The target is an AbiEi antitoxin from Actinoplanes, a transcriptional regulator of a type IV toxin-antitoxin system. Its site comprises neighbouring helices and a long loop leading into a further short helix.

Target sequence: MAQLDETTRRQHGVVTRQQALQGGISADVLHRRVRTGRWQRLMPGIYATFSGRPPPAAARWAAILYSGPGAMLCHRSAAEEAGLAEPGPGAVHVLIPERRRVRPASGVVVHRSRHAKARRHPHRRPPQTRLEETVLDLASASADAEEALHWITTACARRLTTPDRIAHALQRRTRLARRREVTAVLANAAGHTSALPRWPTVSADLR

Starting minibinder, 77 residues: MKKAALIVGIRKKKGNKLSIRVDGERVTVERKDFEEYLKEKLKELGVELDDVEVKVEKIKGIIYLFLFTDKEVKRRR

This is the structural model for those sequences.
Amino acid sequence: MAQLDETTRRQHGVVTRQQALQGGISADVLHRRVRTGRWQRLMPGIYATFSGRPPPAAARWAAILYSGPGAMLCHRSAAEEAGLAEPGPGAVHVLIPERRRVRPASGVVVHRSRHAKARRHPHRRPPQTRLEETVLDLASASADAEEALHWITTACARRLTTPDRIAHALQRRTRLARRREVTAVLANAAGHTSALPRWPTVSADLR
Amino acid sequence: MKKAALIVGIRKKKGNKLSIRVDGERVTVERKDFEEYLKEKLKELGVELDDVEVKVEKIKGIIYLFLFTDKEVKRRR
Repeated sequence: MAQLDETTRRQHGVVTRQQALQGGISADVLHRRVRTGRWQRLMPGIYATFSGRPPPAAARWAAILYSGPGAMLCHRSAAEEAGLAEPGPGAVHVLIPERRRVRPASGVVVHRSRHAKARRHPHRRPPQTRLEETVLDLASASADAEEALHWITTACARRLTTPDRIAHALQRRTRLARRREVTAVLANAAGHTSALPRWPTVSADLR
Repeated sequence: MKKAALIVGIRKKKGNKLSIRVDGERVTVERKDFEEYLKEKLKELGVELDDVEVKVEKIKGIIYLFLFTDKEVKRRR
């Protein structure tokens, strides 16, 4: 019971059926709590231990737990957790191991990678991709190079990471959409020790 | 080593207009108004346009300006 209470608190009031049963909640008790409205079923095998509309943190945990062991937030959802993006009403993005299949669920976008475990942040909760991996995923998925640049420059401008850290993560990827653009942006965002022209000189040349 | 204080993406449009993307915003301005727009964005950071060092790169038809300063930049919200 104490371990279940801690697990429930850590997961913002959301648990799996297996977690509840292993924590000492019988199937009959679980069904009674749902029937009486003290608990609610959010998705197959996923329960809120409270009534009413789940807050965003609970919804994110529900999506992670629904997606199975080793699942983590990615893309926009990981960006929101890390302070790279403003919270928004969109779907929860979850990354899972490549060979796993998850039945589609409303409000959940599932991504798969053979490198999912290596991309997981070692300590942050909820489980989520490392910030550098989040930035690369968003840049790669962007509609154009300008949007890709936005993710990289915002992460660096907010001092959430550095161009060098992103470049290091990029070196470990064999394929990335927009790799040339991303590499160019990272090199230029890192700055230089060489003298650069000031704006009045550049402005004249651009005319 | 300096880090870019502001990075501006510019795409030319018909009618002497520029599509500008900076800090997650996209606006369209007349070409003649671009410098004033840039001054305003830098002023939000406590930076004068005449004091920045600039690197220019063209990537896939977009002109990127990487603006560098020695001054400490205000954090944005």

All structures here are models, and every verdict on binding is a prediction drawn from the modelled interface, not a measurement. A script chooses the mutations, always in the binder, and each step is compared with the running best, initially the starting design.

## Step 1: K2R

What does K2R do in the binder's N-terminal loop?

Result: It is predicted to be harmless, and the running best stands. Lys2 only grazes target Ala190, Gly191 and His192, and arginine finds no lasting contact. Elsewhere, binder Arg26 loses its salt bridge to target Glu146 at no evident cost.

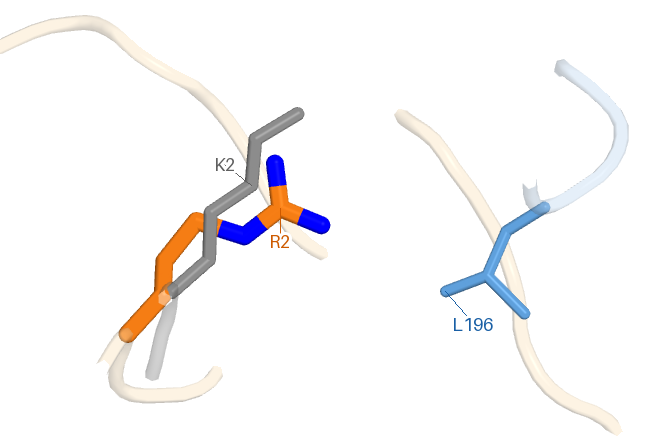
K2R near target Leu196, with the old binder laid onto the new pose, the old side chain gray, the new one orange and target residues blue. Here and below, any dashes link polar atoms that lie close in one sampled model; the text counts only contacts that most of the models share.

## Step 2: F66T/F68V

How does strand 5 respond to F66T/F68V?

Result: Computed binding goes down, and the pair is dropped. Phe66 rests against target Val185 and Asn188, and Phe68 against Gly191 and Leu196. The variant cannot be placed reliably. Smaller side chains probably leave this surface uncovered, though neither mutation is tested alone.

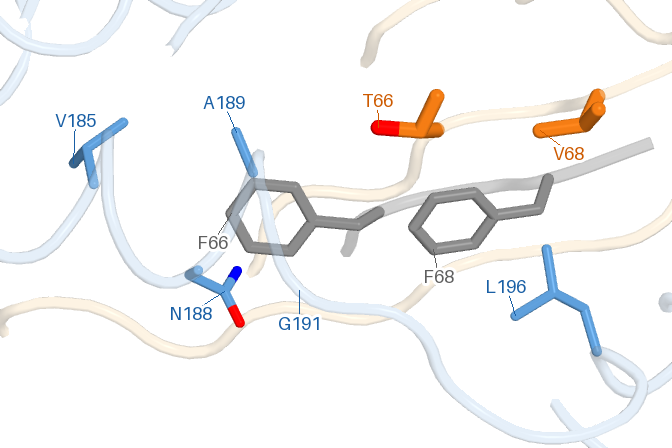
F66T/F68V with target Val185, Asn188, Ala189, Gly191 and Leu196.

## Step 3: R21K/E35Q

What follows from R21K/E35Q, in strand 2 and helix 1?

Result: Computed binding holds level, so neither is kept. Arg21 skims target Glu146, Glu147 and His150, while lysine settles against Glu146. Gln35 preserves the hydrogen bond and packing that Glu35 has with target Trp199, suggesting that this contact needs no negative charge.

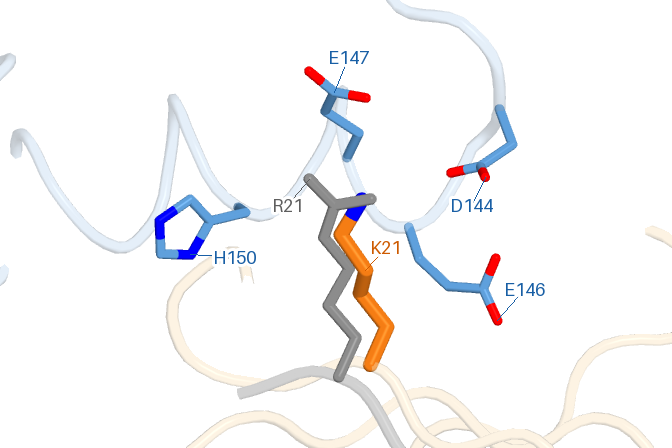
R21K with target Asp144, Glu146, Glu147 and His150.

## Step 4: R21K

And what does R21K do alone?

Result: The mutation is predicted to be harmless and is set aside. Lysine again lies against target Glu146, keeping a positive charge beside an acidic patch. Binder Lys2 gains a backbone hydrogen bond to target His192, while binder Lys55 lets go of target Asn188.

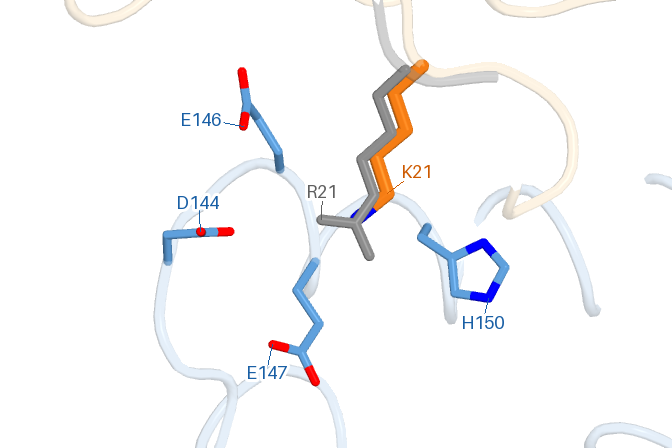
R21K beside target Asp144, Glu146, Glu147 and His150.

## Step 5: R21F/D51E

How does R21F/D51E, in strand 2 and the loop before strand 4, compare?

Result: Predicted binding is about the same, and the running best stays. Phe21 leans on target Glu146 and His150, which arginine only brushes. Glu51 keeps the hydrogen bond from Asp51 to target Arg198, understandably, since it uses the binder's backbone.

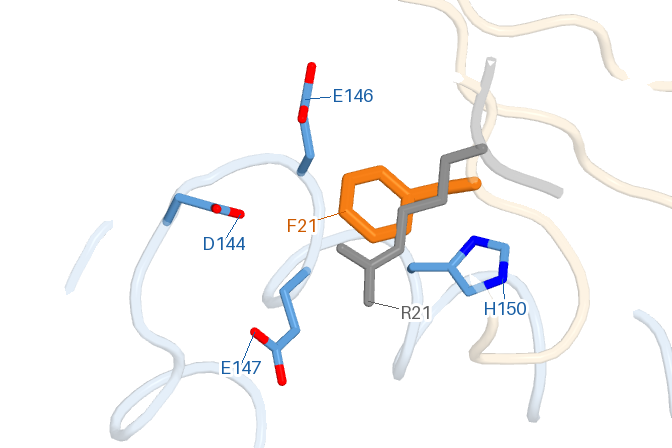
R21F with target Asp144, Glu146, Glu147 and His150.

## Step 6: E35L/I62K

What happens with E35L/I62K, in helix 1 and strand 5?

Result: The pair is predicted to be harmful and is discarded. Glu35 hydrogen-bonds to target Trp199, and Ile62 lies against target Glu146. The variant has no dependable pose. Leucine's side chain cannot hydrogen-bond and lysine may fit poorly in place of isoleucine, so either could be responsible.

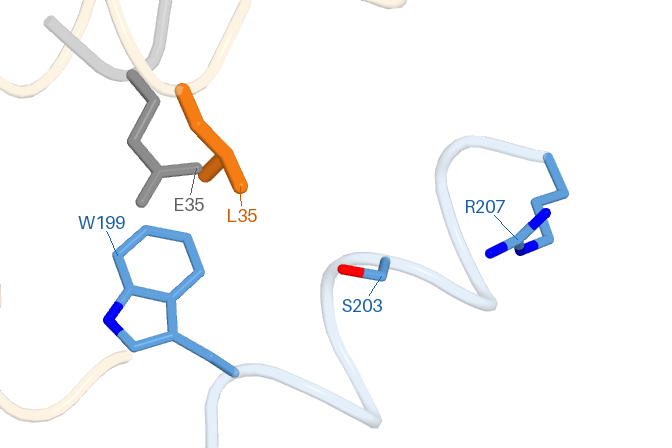
E35L with target Trp199, Ser203 and Arg207.

## Step 7: I7W/I59L

What is the effect of I7W/I59L, in strands 1 and 4?

Result: Computed binding hardly moves, and neither is retained. Ile7 touches target Thr153, whereas tryptophan also reaches Ile152, Cys156, Pro163, Val185 and Ala189. Leu59, however, sits more loosely than isoleucine on target Glu181, Ala184 and Val185. A gain and a loss may cancel, or both may be minor.

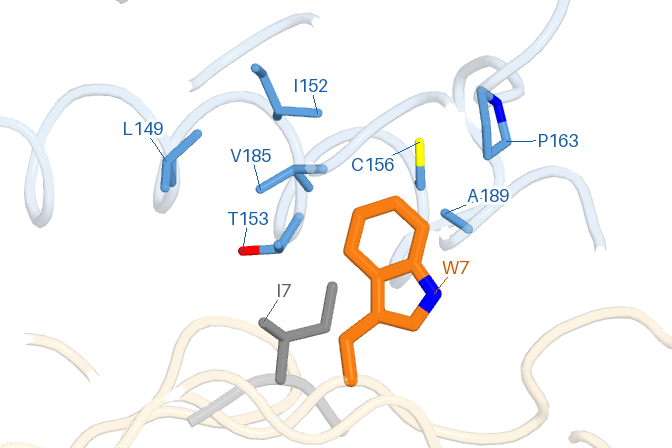
I7W among target Leu149, Ile152, Thr153, Cys156, Pro163, Val185 and Ala189.

## Step 8: K2H

How does the N-terminal loop take K2H?

Result: It is predicted to be harmless and is not carried forward. His2 replaces lysine's glancing contacts with a backbone hydrogen bond to target Gly191, while binder Met1 slips off that glycine. Position 2 seems not to need its charge.

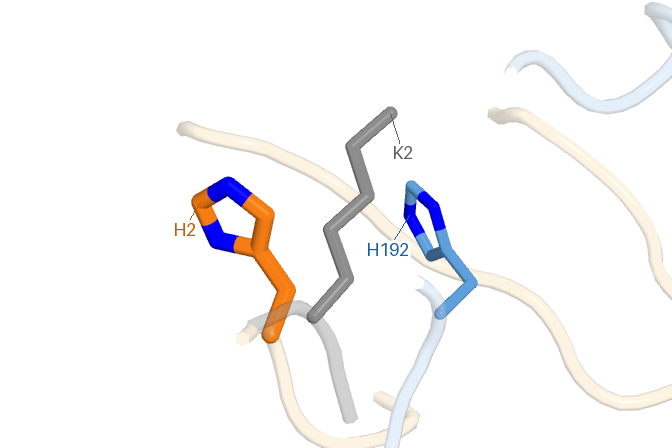
K2H beside target His192.

## Step 9: R21N

What does R21N, a shorter and uncharged side chain in strand 2, do?

Result: Computed binding stays level, leaving the running best in place. Asparagine just reaches target Glu146. With lysine and phenylalanine also tolerated, position 21 appears to contribute little.

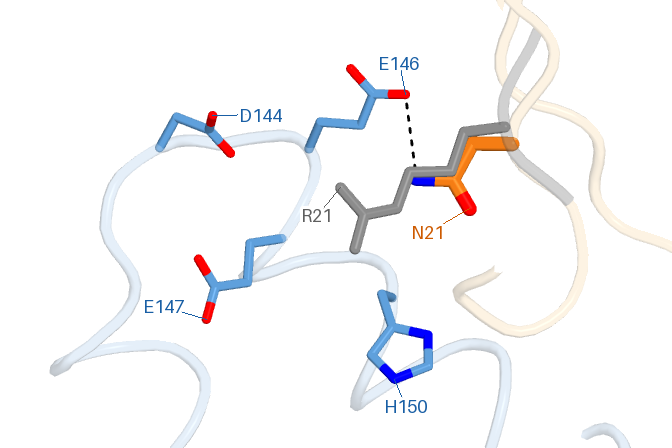
R21N with target Asp144, Glu146, Glu147 and His150.

## Step 10: R26E

What comes of R26E, a charge reversal in strand 3?

Result: The reversal is predicted to be harmless and is not kept. A salt bridge with target Glu146 gives way to two negative charges close together. The contacts do not explain this tolerance, though step 1 also loses the bridge without penalty.

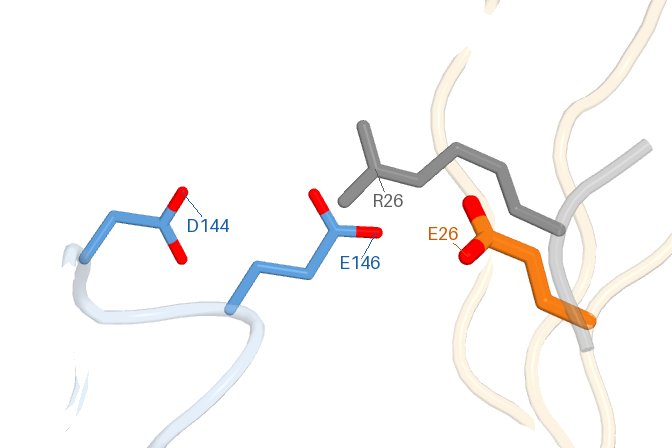
R26E with target Asp144 and Glu146.

## Step 11: I7G/L65K

How does the design fare with I7G/L65K, in strands 1 and 5?

Result: Computed binding goes down, so the running best remains. Ile7 meets target Thr153 and Leu65 meets target Trp199, but the variant's placement is uncertain. Glycine removes a side chain and can destabilize a strand, while lysine brings charge to a nonpolar contact. Their effects cannot be separated here.

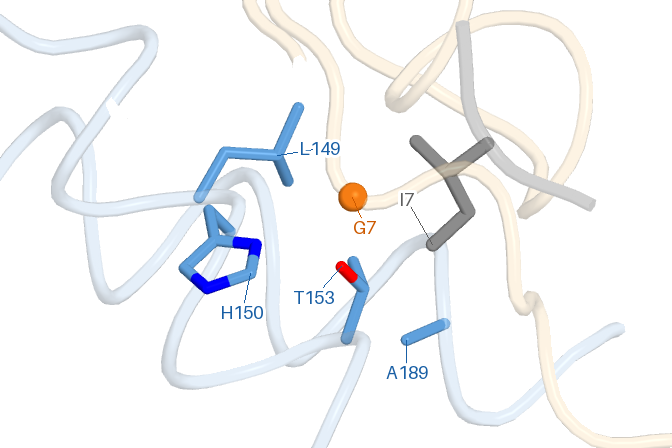
I7G, with the variant laid onto the earlier pose, near target Leu149, His150, Thr153 and Ala189.

## Step 12: I59R

What does I59R do to strand 4?

Result: It is predicted to be harmful and is dropped. Ile59 nestles against target Glu181, Ala184 and Val185, and with arginine no trustworthy pose emerges. Despite the nearby glutamate, this spot seems to prefer a compact hydrophobic residue, consistent with leucine being tolerated in step 7.

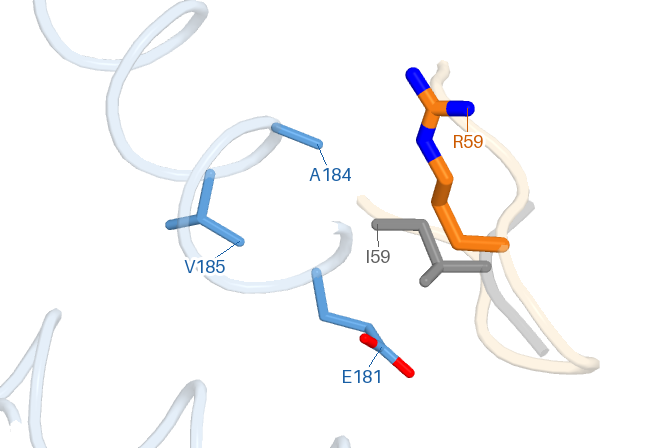
I59R with target Glu181, Ala184 and Val185.

## Step 13: K3E

What comes of K3E, a charge reversal in the N-terminal loop?

Result: Computed binding goes up by a large margin, and this becomes the running best. Lys3 makes only faint contact with target Arg159, Thr162 and Ala189. Glutamate forms a salt bridge with Arg159 and fits against Thr162 and Pro163. Turning repulsion into attraction probably explains the gain, especially as binder Arg75 also lies near Arg159. Elsewhere, binder Asp50 and Glu53 engage target Arg198, while binder Val52 loses a backbone hydrogen bond to target Trp199.

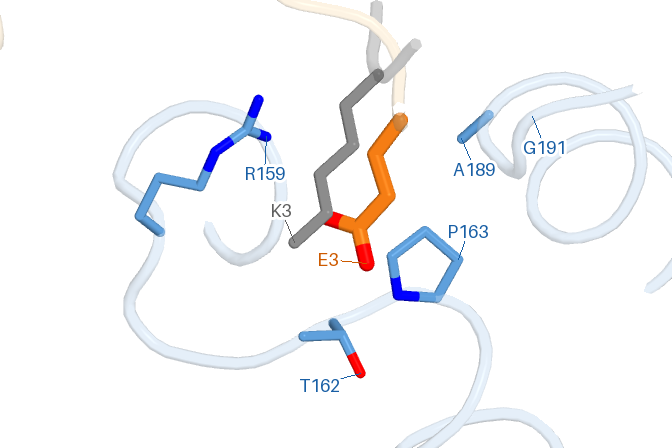
K3E with target Arg159, Thr162, Pro163, Ala189 and Gly191.

## Step 14: M1A/F34W

What does M1A/F34W, at the N-terminus and in helix 1, change?

Result: The pair is predicted to be harmless, and the K3E design stays. Alanine loosens the hold of Met1 on target Gly191 and His192. Trp34 keeps the contact of Phe34 with target Trp199 and extends to Leu206, so a larger ring appears to fit.

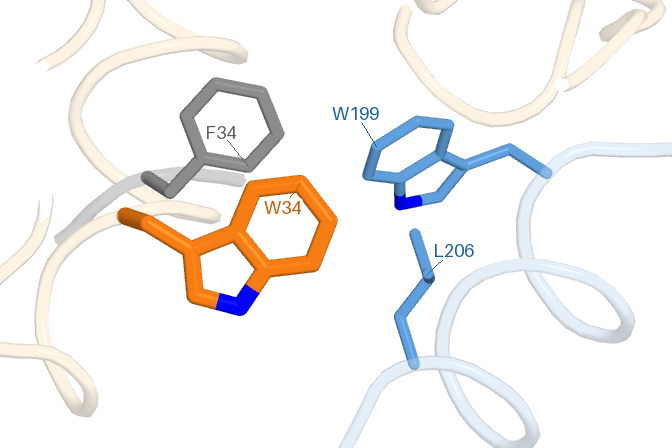
F34W with target Trp199 and Leu206.

## Step 15: L49V/K55E

What follows from L49V/K55E, in strand 4 and the loop before it?

Result: Computed binding goes down sharply, and both are discarded. Leu49 touches target Trp199, and Lys55 lies along target Asn188 and Leu196. The variant cannot be positioned with confidence. Valine may fall short of the tryptophan, or glutamate may lack lysine's useful reach or charge, but neither is isolated.

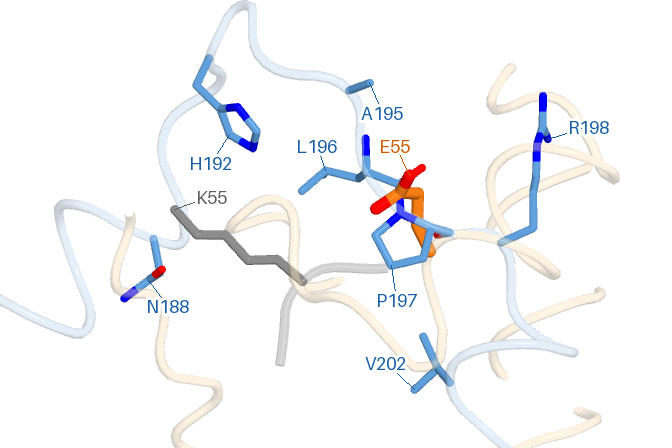
K55E, with the variant laid onto the earlier pose, near target Asn188, His192, Leu196, Pro197 and Arg198.

## Step 16: K2P/D50Y

How do two loop mutations, K2P/D50Y, perform?

Result: Together they are predicted to be helpful, and both join K3E in the running best. Pro2, like lysine, only brushes target Gly191. Tyr50 trades a backbone hydrogen bond to target Arg198 for packing against Trp199 and Pro200, surfaces well suited to an aromatic ring. That is a plausible source of the gain, but proline may also help by stiffening its loop.

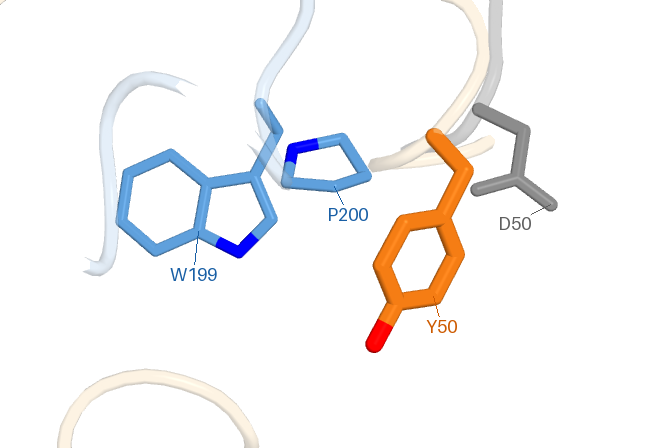
D50Y with target Trp199 and Pro200.

## Step 17: R31D/E53K

What do the charge reversals R31D/E53K do in helix 1 and strand 4?

Result: Computed binding goes up, and both are kept. Arg31 scarcely reaches target Arg207, and aspartate makes no stable contact. Glu53 hydrogen-bonds to target His192 and touches Leu196. Lys53 instead hydrogen-bonds to the backbone of Thr193 and Ser194 and lies along Thr193, Leu196 and Arg198, despite sharing that arginine's charge. Lysine's amino group suits backbone carbonyls, while Asp31 may ease repulsion from Arg207, so the credit belongs to the pair.

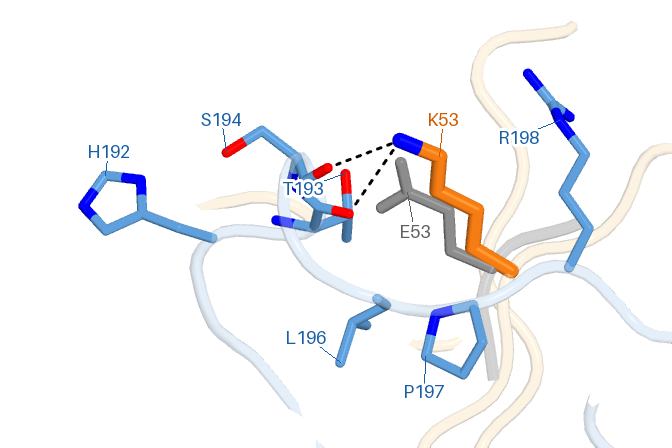
E53K with target His192, Thr193, Ser194, Leu196, Pro197 and Arg198.

## What this target wants

The overall best carries K2P/K3E/R31D/D50Y/E53K. It is predicted to bind far better than the start, with a confidently modelled interface.

Final sequence: MPEAALIVGIRKKKGNKLSIRVDGERVTVEDKDFEEYLKEKLKELGVELYDVKVKVEKIKGIIYLFLFTDKEVKRRR

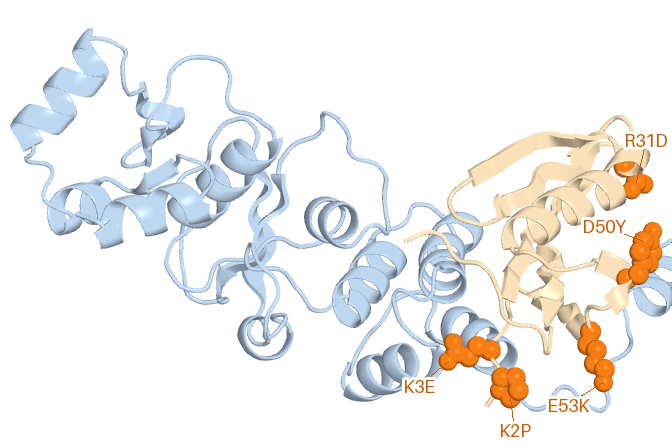
The final complex, with the target pale blue, the binder pale orange and side chains that differ from the start as orange spheres.

The predictions most clearly favor an acidic residue at binder position 3, facing target Arg159. They also favor hydrophobic cover around target Trp199, supplied by binder Phe34, Leu38, Leu49, Tyr50, Val54 and Leu65, with glutamate or glutamine alongside at 35. Binder positions 51, 52 and 54 hold target Pro197 to Trp199 through backbone hydrogen bonds.

Against the target helix bearing Val185 and the loop after it, the models favor a compact hydrophobic residue at binder position 59, aromatic rings at 66 and 68, and lysines at 53 and 55. Position 7 appears to suit a sizeable nonpolar side chain against target Thr153. Apart from positions 3 and 59, these preferences rest on paired mutations or contacts alone. Binder positions 2, 21 and 26 are permissive.

The predictions argue against positive charge at binder positions 3 and 59 and, less specifically, against shrinking or adding charge to the hydrophobic side chains that line the interface.